Substitutions in a nanobody designed against a Paenibacillus DUF2004 domain-containing protein

Target sequence: MTLFEELVNLLGNNVEIATIEGTEKLFQAFVEKYPVTRWGRIDWGVLKEKYETASIEGAAEIIDTKLKNSRLQKVNVLWNYSDAPSVQVELDQVINFIDDFITVGSDTWIVGLDFSFVIEFFHEGEITLGFLSL

Starting nanobody: QVQLQESGGGLVQAGGSLRLSCAASGTISSSTRMGWYRQAPGKQREWVAGILFAGITVYADFVKGRFTISRDNAKNTVFLQMNSLKPEDTAVYYCNREDPLEEKAEDPWGKGTQVTVSS

In silico complex, binder last:
């Protein structure tokens, strides 16, 4: 059983799994909003509004303050360095099970459905939150 | 262990097109990162384009949408479609797997494929 399959079993009915084609389309739309470097990290140098955080909870606090959104909002979770498809899930589920999410790939992106924010868990341990200029 | 073979180069006039192929001898996954590089005489090898996880493509600024990298996983092959070629594109072209954790090419360089663009 893959780490992705273990995550899906843990989440049960709380997760919606994209198709492979849907995952590719989501990645393409994502990089149009959040450009990546040649190495596949978000190019943080071109984003006007970004924050480093120590935890997913810290990122969620900043999101709450700036966007006043419910943690019941749906997000897309995308994995780099993995064959796993993207999933759609409530943000509070990501927060509650963050360690299970970030082990599926080396890098993990947690993206608002409208692309208004992204949280990047980078394979070297950095956690960065970014916002689009709305 | 993966061995890569470049092909598809040749002589073409400025404004023309070529399609390069990079065939892998071993199994590569759809998440394997692949890049194209080029080296002109007397210059350092430079990165041209990459295909990342999930089919995301990235390009060096100097190709400005003239080149397109693509992948056919069933054939273990990566392509570089080169359009609107300029004499400045003359080089030996190489492909390689990329290691994003070490930020470098993974494999020994092959012989490459020569692209020559005449004015």
């Amino acid at each position: 059983m893959t780490l992705f399959e273990e995550l899906v079993n843990l989440l049960g009915n709380n997760v919606e799994i994209a198709t492979i084609e849907g995952t590719e389309k989501l990645f393409q739309a994502f990089v149009e909003k959040y450009p990546v470097t040649r190495w596949g990290r978000i190019d943080w140098g071109v984003l006007k509004e970004k924050y480093e955080t120590a935890s997913i909870e810290g990122a969620a606090e900043i999101i709450d303050t700036k966007l006043k959104n419910s943690r019941l909002q749906k997000v897309n979770v995308l994995w780099n360095y993995s064959d796993a498809p993207s999933v759609q899930v409530e943000l509070d589920q990501v927060i509650n099970f963050i360690d299970d999410f970030i082990t599926v790939g080396s890098d993990t992106w947690i993206v608002g459905l409208d692309f208004s924010f992204v949280i990047e868990f980078f394979h070297e341990g950095e956690i960065t939150l970014g916002f689009l200029s709305l | 262990q993966v061995q890569l073979q470049e092909s598809g180069g040749g002589l073409v006039q400025a404004g023309g097109s070529l399609r390069l192929s990079c065939a892998a001898s071993g199994t590569i996954s759809s998440s394997t990162r692949m890049g194209w590089y080029r080296q002109a005489p007397g210059k350092q090898r430079e990165w041209v384009a990459g295909i990342l996880f999930a089919g995301i493509t990235v390009y060096a600024d100097f190709v400005k949408g003239r080149f397109t990298i693509s992948r056919d996983n069933a054939k273990n092959t990566v392509f570089l479609q080169m359009n609107s070629l300029k004499p400045e594109d003359t080089a030996v072209y190489y492909c390689n797997r990329e290691d994003p954790l070490e930020e470098k090419a993974e494999d020994p360089w092959g012989k490459g494929t020569q692209v020559t663009v005449s004015s």

The site on this DUF2004 protein comprises helical residues Glu24, Phe27, Gln28 and Val31, a loop from Val36 to Gly40, the stretch from Asn80 to Asp83, and Ser106, Trp109 and His123. Numbering is sequential along each chain, not by an antibody scheme. All structures and binding changes here are computed, and none has been measured. Each candidate is made from, and compared with, the best design so far, called the incumbent.

Problem. What does p.Ala54Ile do in the binder's CDR2?

Solution. Predicted affinity falls. Alanine rests against target Glu24 and Phe27, whereas isoleucine keeps Phe27 but trades Glu24 for Ser82. Contacts with target Tyr81 and Asp83 are lost elsewhere, suggesting that the branched side chain disturbs the fit.

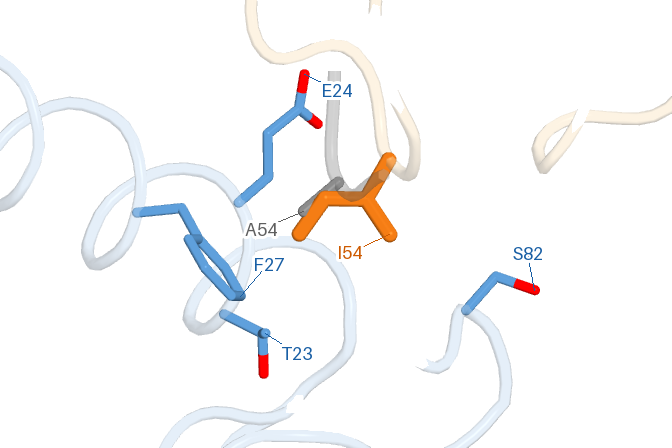
Binder p.Ala54Ile, with the old side chain gray, the new one orange, and target Glu24, Phe27 and Ser82 blue. In every panel, a dashed line is a polar contact in that particular model; the description keeps to bonds found in a majority of the models.

Problem. How does p.Phe53Gly, next door in CDR2, fare?

Solution. It is computed to be strongly unfavorable. The ring lay against target Phe27, Trp79 and Asn80. Without it the binder shifts, and the glycine backbone hydrogen-bonds to target Ser82. New polar contacts apparently cannot replace the ring's packing.

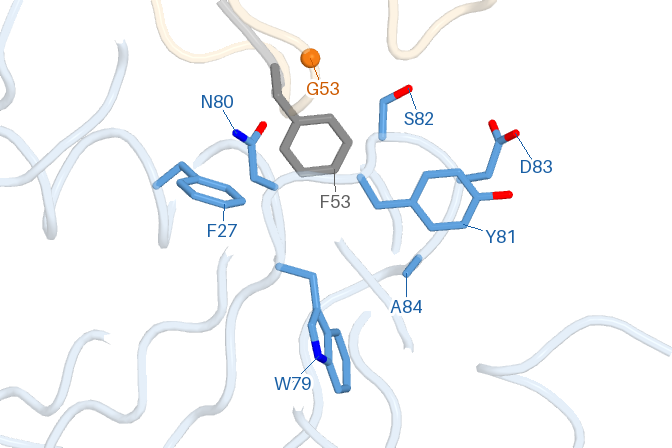
Binder p.Phe53Gly with target Phe27, Trp79, Asn80 and Ser82.

Problem. What follows from p.Leu52Tyr, also in CDR2?

Solution. Predicted affinity is far lower. Leucine only grazes target Val36, Thr37, Arg38 and Gly40. Tyrosine may be too large to fit beside that loop, but the candidate cannot be placed reliably, so its contacts are unknown.

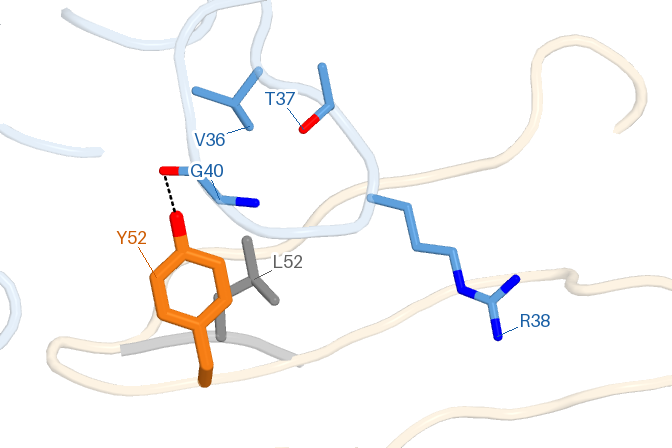
Binder p.Leu52Tyr with target Val36, Thr37, Arg38 and Gly40.

Problem. In CDR3, p.Glu98Asp shortens an acidic side chain. What is the effect?

Solution. It is expected to hurt badly. Glutamate forms a salt bridge with target Arg38 and lies against Trp39. Aspartate keeps only the bridge, and binder Glu103 also loses its packing on that tryptophan. Reach seems to matter along with charge.

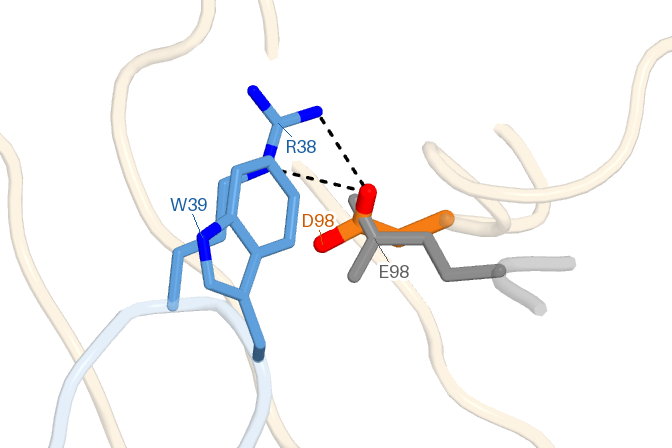
Binder p.Glu98Asp with target Arg38 and Trp39.

Problem. What about p.Asp99Phe, the next residue of CDR3?

Solution. Predicted affinity is lower. Either residue merely brushes target Trp39, so the cause may be indirect: binder Glu98 loses its packing on Trp39, and binder Glu102 comes near the like charge of target Glu124.

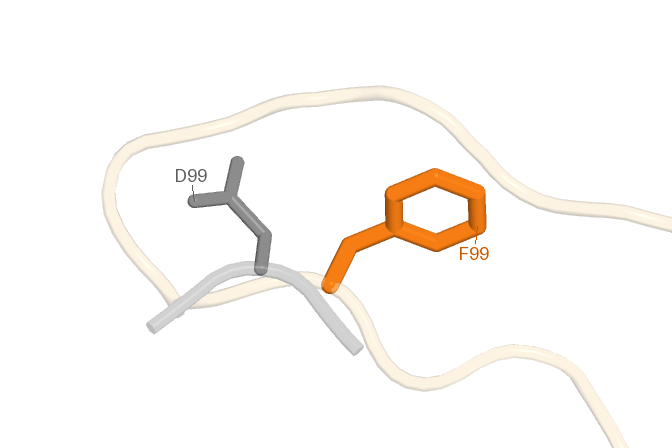
Binder p.Asp99Phe, with no target residue close enough to draw.

Problem. How does p.Arg33Asn in CDR1 compare with the incumbent?

Solution. Predicted affinity rises, and this candidate becomes the incumbent. Arginine hydrogen-bonded to target Asn80 and the Trp39 backbone and leaned on Tyr81, while asparagine hardly reaches Tyr81. A backbone hydrogen bond to target Gln28 passes from binder Gly55 to Ala54. The contacts do not explain the gain, though confining a long, charged side chain may have cost more than its bonds repaid.

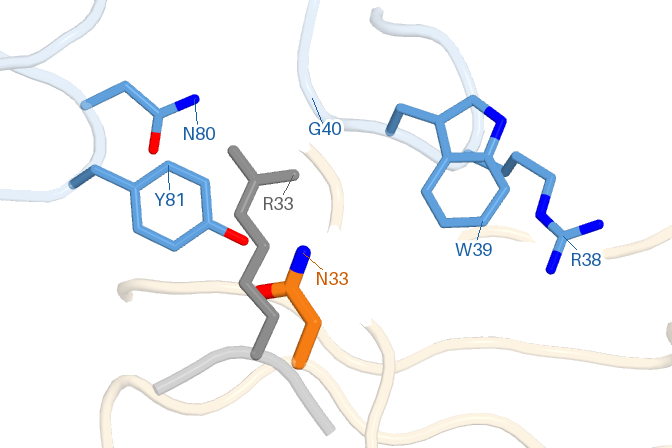
Binder p.Arg33Asn with target Trp39, Asn80 and Tyr81.

Problem. With binder Asn33 carried forward, what does p.Leu101Thr do in CDR3?

Solution. Predicted affinity is about the same, and leucine stays. It sits against target Tyr81 and His123, whereas the smaller, polar threonine only skims His123 and Glu124. Leucine's packing therefore seems to contribute little.

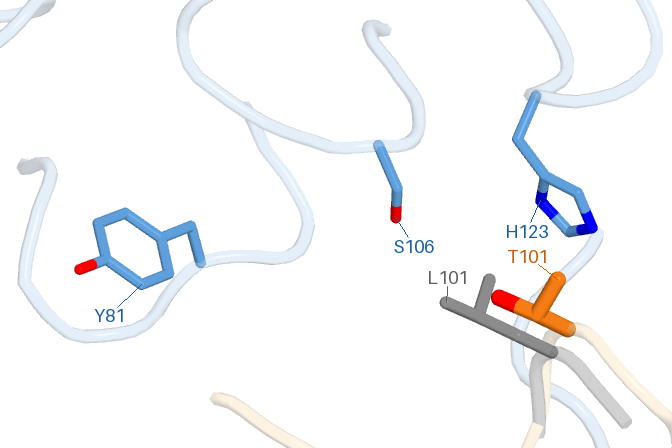
Binder p.Leu101Thr with target Tyr81, Ser106 and His123.

Problem. Back in CDR2, what is the result of p.Phe53Ile?

Solution. The substitution is computed to be unfavorable. In this incumbent, phenylalanine meets target Phe27, Asn80 and Trp109, and isoleucine retains only Asn80. Although hydrophobic, it is probably too short to reach the aromatic residues.

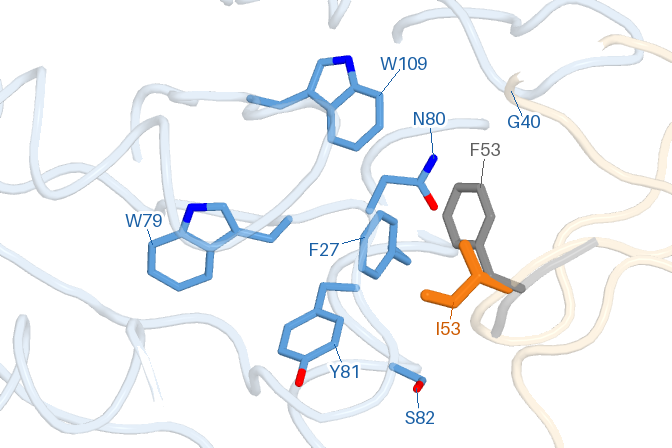
Binder p.Phe53Ile with target Phe27, Asn80 and Trp109.

Problem. And p.Phe53Met at the same position?

Solution. It is computed to be roughly neutral, so the incumbent stands. Methionine gives up target Trp109 but holds Phe27 and Asn80, and the backbone of binder Gly55 regains its bond to target Gln28. A long, flexible, nonpolar chain can apparently stand in for the ring.

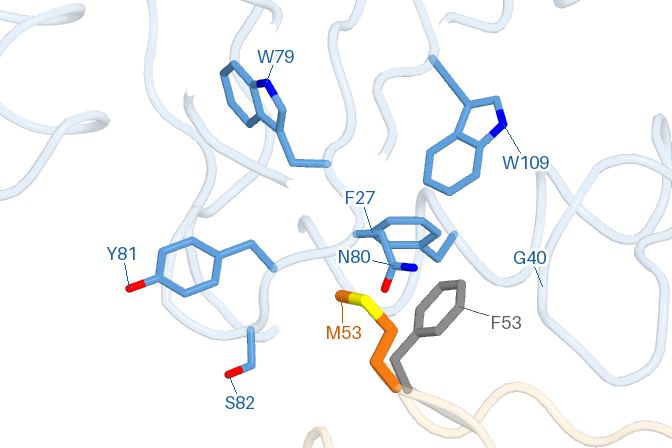
Binder p.Phe53Met with target Phe27, Asn80 and Trp109.

Problem. How does p.Phe53Ser fare?

Solution. Predicted affinity falls sharply. Serine hydrogen-bonds to target Asn80 but leaves Phe27 and Trp109, while binder Ser30 gains bonds to target Ser82 and Asp83. As with glycine, polar gains seem a poor exchange for covering an aromatic surface.

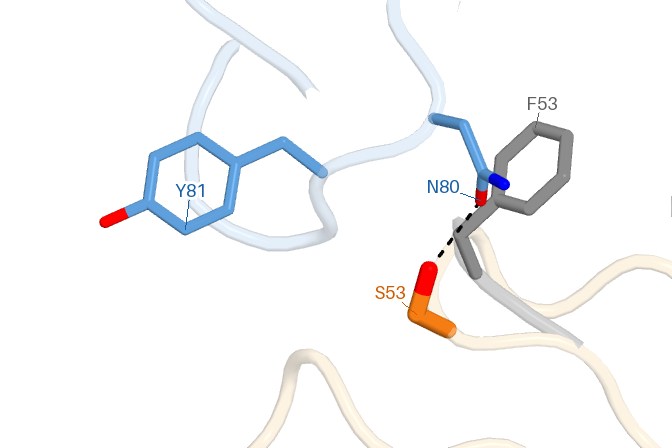
Binder p.Phe53Ser with target Asn80 and Tyr81, the old binder laid onto the new pose.

Problem. What does p.Phe53Trp bring?

Solution. Predicted affinity is essentially unchanged, and phenylalanine is kept. The larger ring preserves contact with target Phe27, Asn80 and Trp109 and adds Gly40 and Tyr81. Among the replacements tried here, the tolerated ones are those that still reach target Phe27, which suggests that this contact matters most.

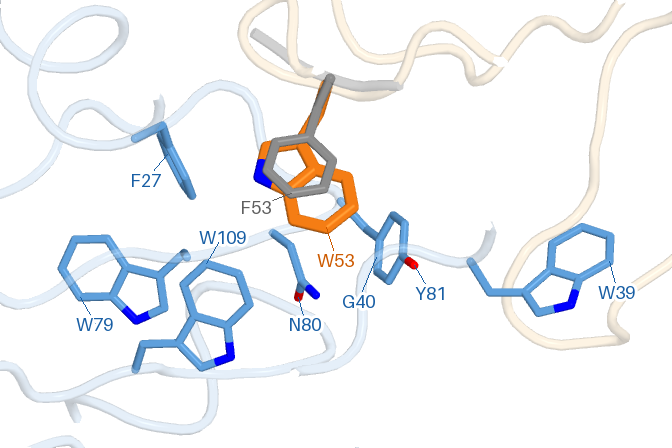
Binder p.Phe53Trp with target Phe27, Gly40, Asn80, Tyr81 and Trp109.

Problem. In CDR3, what happens with p.Glu103Ile?

Solution. It is expected to hurt greatly. Glutamate lies against target Trp39, which isoleucine scarcely touches. Binder Ala54 also loses contacts with target Glu24 and Gln28, as does binder Pro100 with target Tyr81. Branching near the backbone may alter how the loop sits.

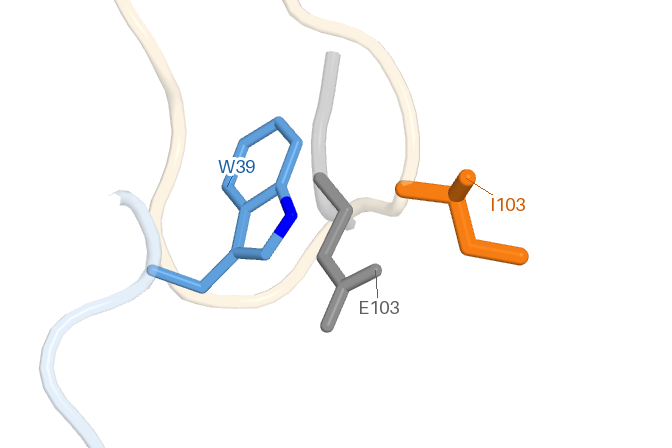
Binder p.Glu103Ile with target Trp39.

Problem. What is the effect of p.Glu103Ser?

Solution. Predicted affinity is lower. Serine, like glutamate, contacts target Trp39, although binder Ala54 slips off target Glu24. The local contacts do not explain the loss, which may reflect glutamate's charge or length.

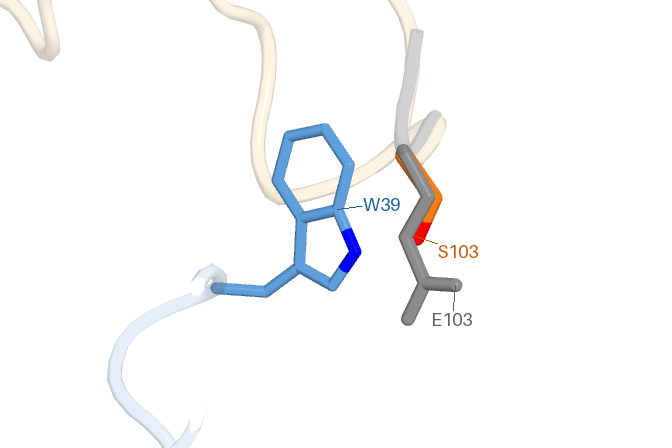
Binder p.Glu103Ser with target Trp39.

Problem. In CDR2, p.Gly55Asn adds a side chain. How does this candidate compare?

Solution. It is computed to be favorable and becomes the incumbent. Glycine had only glancing contact with target Gln28. Asparagine hydrogen-bonds to target Glu24 and, through its backbone, to Gln28. An amide is a natural donor to a carboxylate, and these bonds plausibly anchor CDR2 to the helix. Target Tyr81 meanwhile gains contact with binder Phe53 and loses it with Leu101.

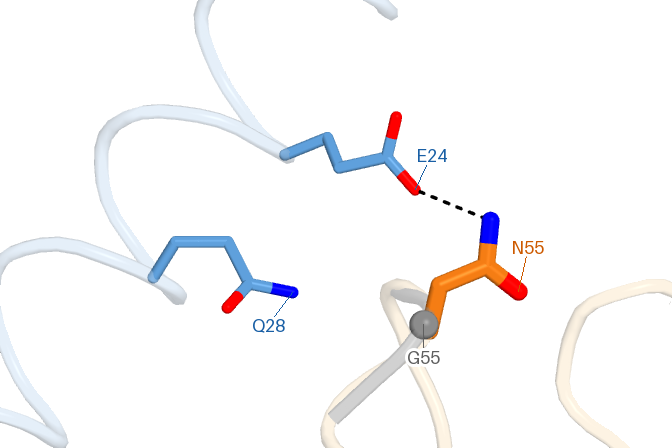
Binder p.Gly55Asn with target Glu24 and Gln28.

Problem. With binder Asn33 and Asn55 in place, what does p.Glu98Asp do in CDR3?

Solution. Predicted affinity falls. This time aspartate stays against target Trp39 but loses the salt bridge to Arg38, the reverse of its earlier behavior. Glutamate's extra methylene seems necessary to engage both at once.

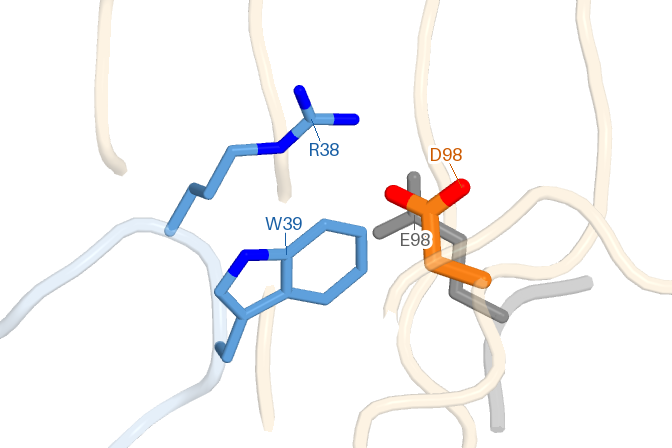
Binder p.Glu98Asp beside target Arg38 and Trp39.

Problem. What comes of p.Glu103Leu in the same loop?

Solution. Predicted affinity is much lower. Leucine preserves the contact with target Trp39, yet binder Leu52 loses its packing on target Arg38, and binder Phe53 on target Gly40 and Tyr81. Both hydrophobic replacements cost more than serine did, suggesting that this position prefers a polar residue.

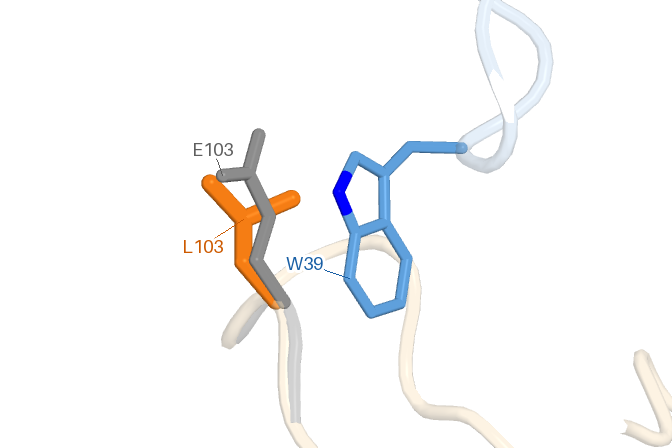
Binder p.Glu103Leu with target Trp39.

The best design overall carries p.Arg33Asn and p.Gly55Asn. Its predicted affinity is far higher than the starting nanobody's, and its interface is modelled with confidence.

Final nanobody: QVQLQESGGGLVQAGGSLRLSCAASGTISSSTNMGWYRQAPGKQREWVAGILFANITVYADFVKGRFTISRDNAKNTVFLQMNSLKPEDTAVYYCNREDPLEEKAEDPWGKGTQVTVSS

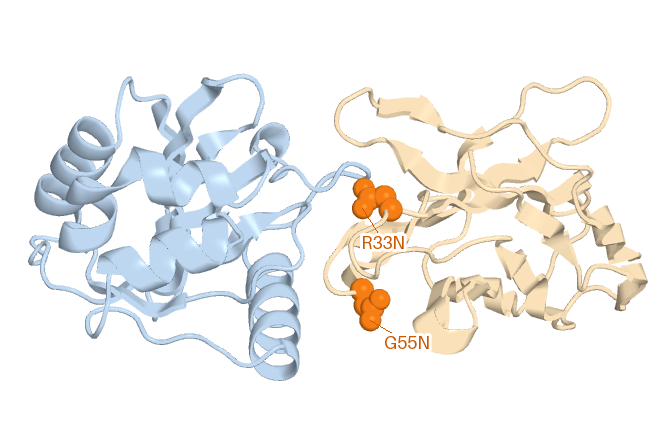
The final complex, with the target pale blue, the binder pale orange, and the side chains from p.Arg33Asn and p.Gly55Asn as orange spheres.

Against this target, the predictions favor a CDR2 with an aromatic or long nonpolar side chain at position 53 to reach target Phe27, and asparagine at 55 to bond with target Glu24 and Gln28. In CDR3 they favor glutamate at 98, spanning target Arg38 and Trp39, and glutamate at 103 beside that tryptophan. Binder position 33 does better with asparagine than arginine, and 101 accepts leucine or threonine. Binder Tyr37, Trp47 and Val58 also meet target Arg38, and binder Ile56 meets the helix, but these were never varied. The predictions argue against extra bulk at binder positions 52 and 54, short side chains at 53, a shorter acid at 98, and hydrophobic replacements for the acids at 99 and 103.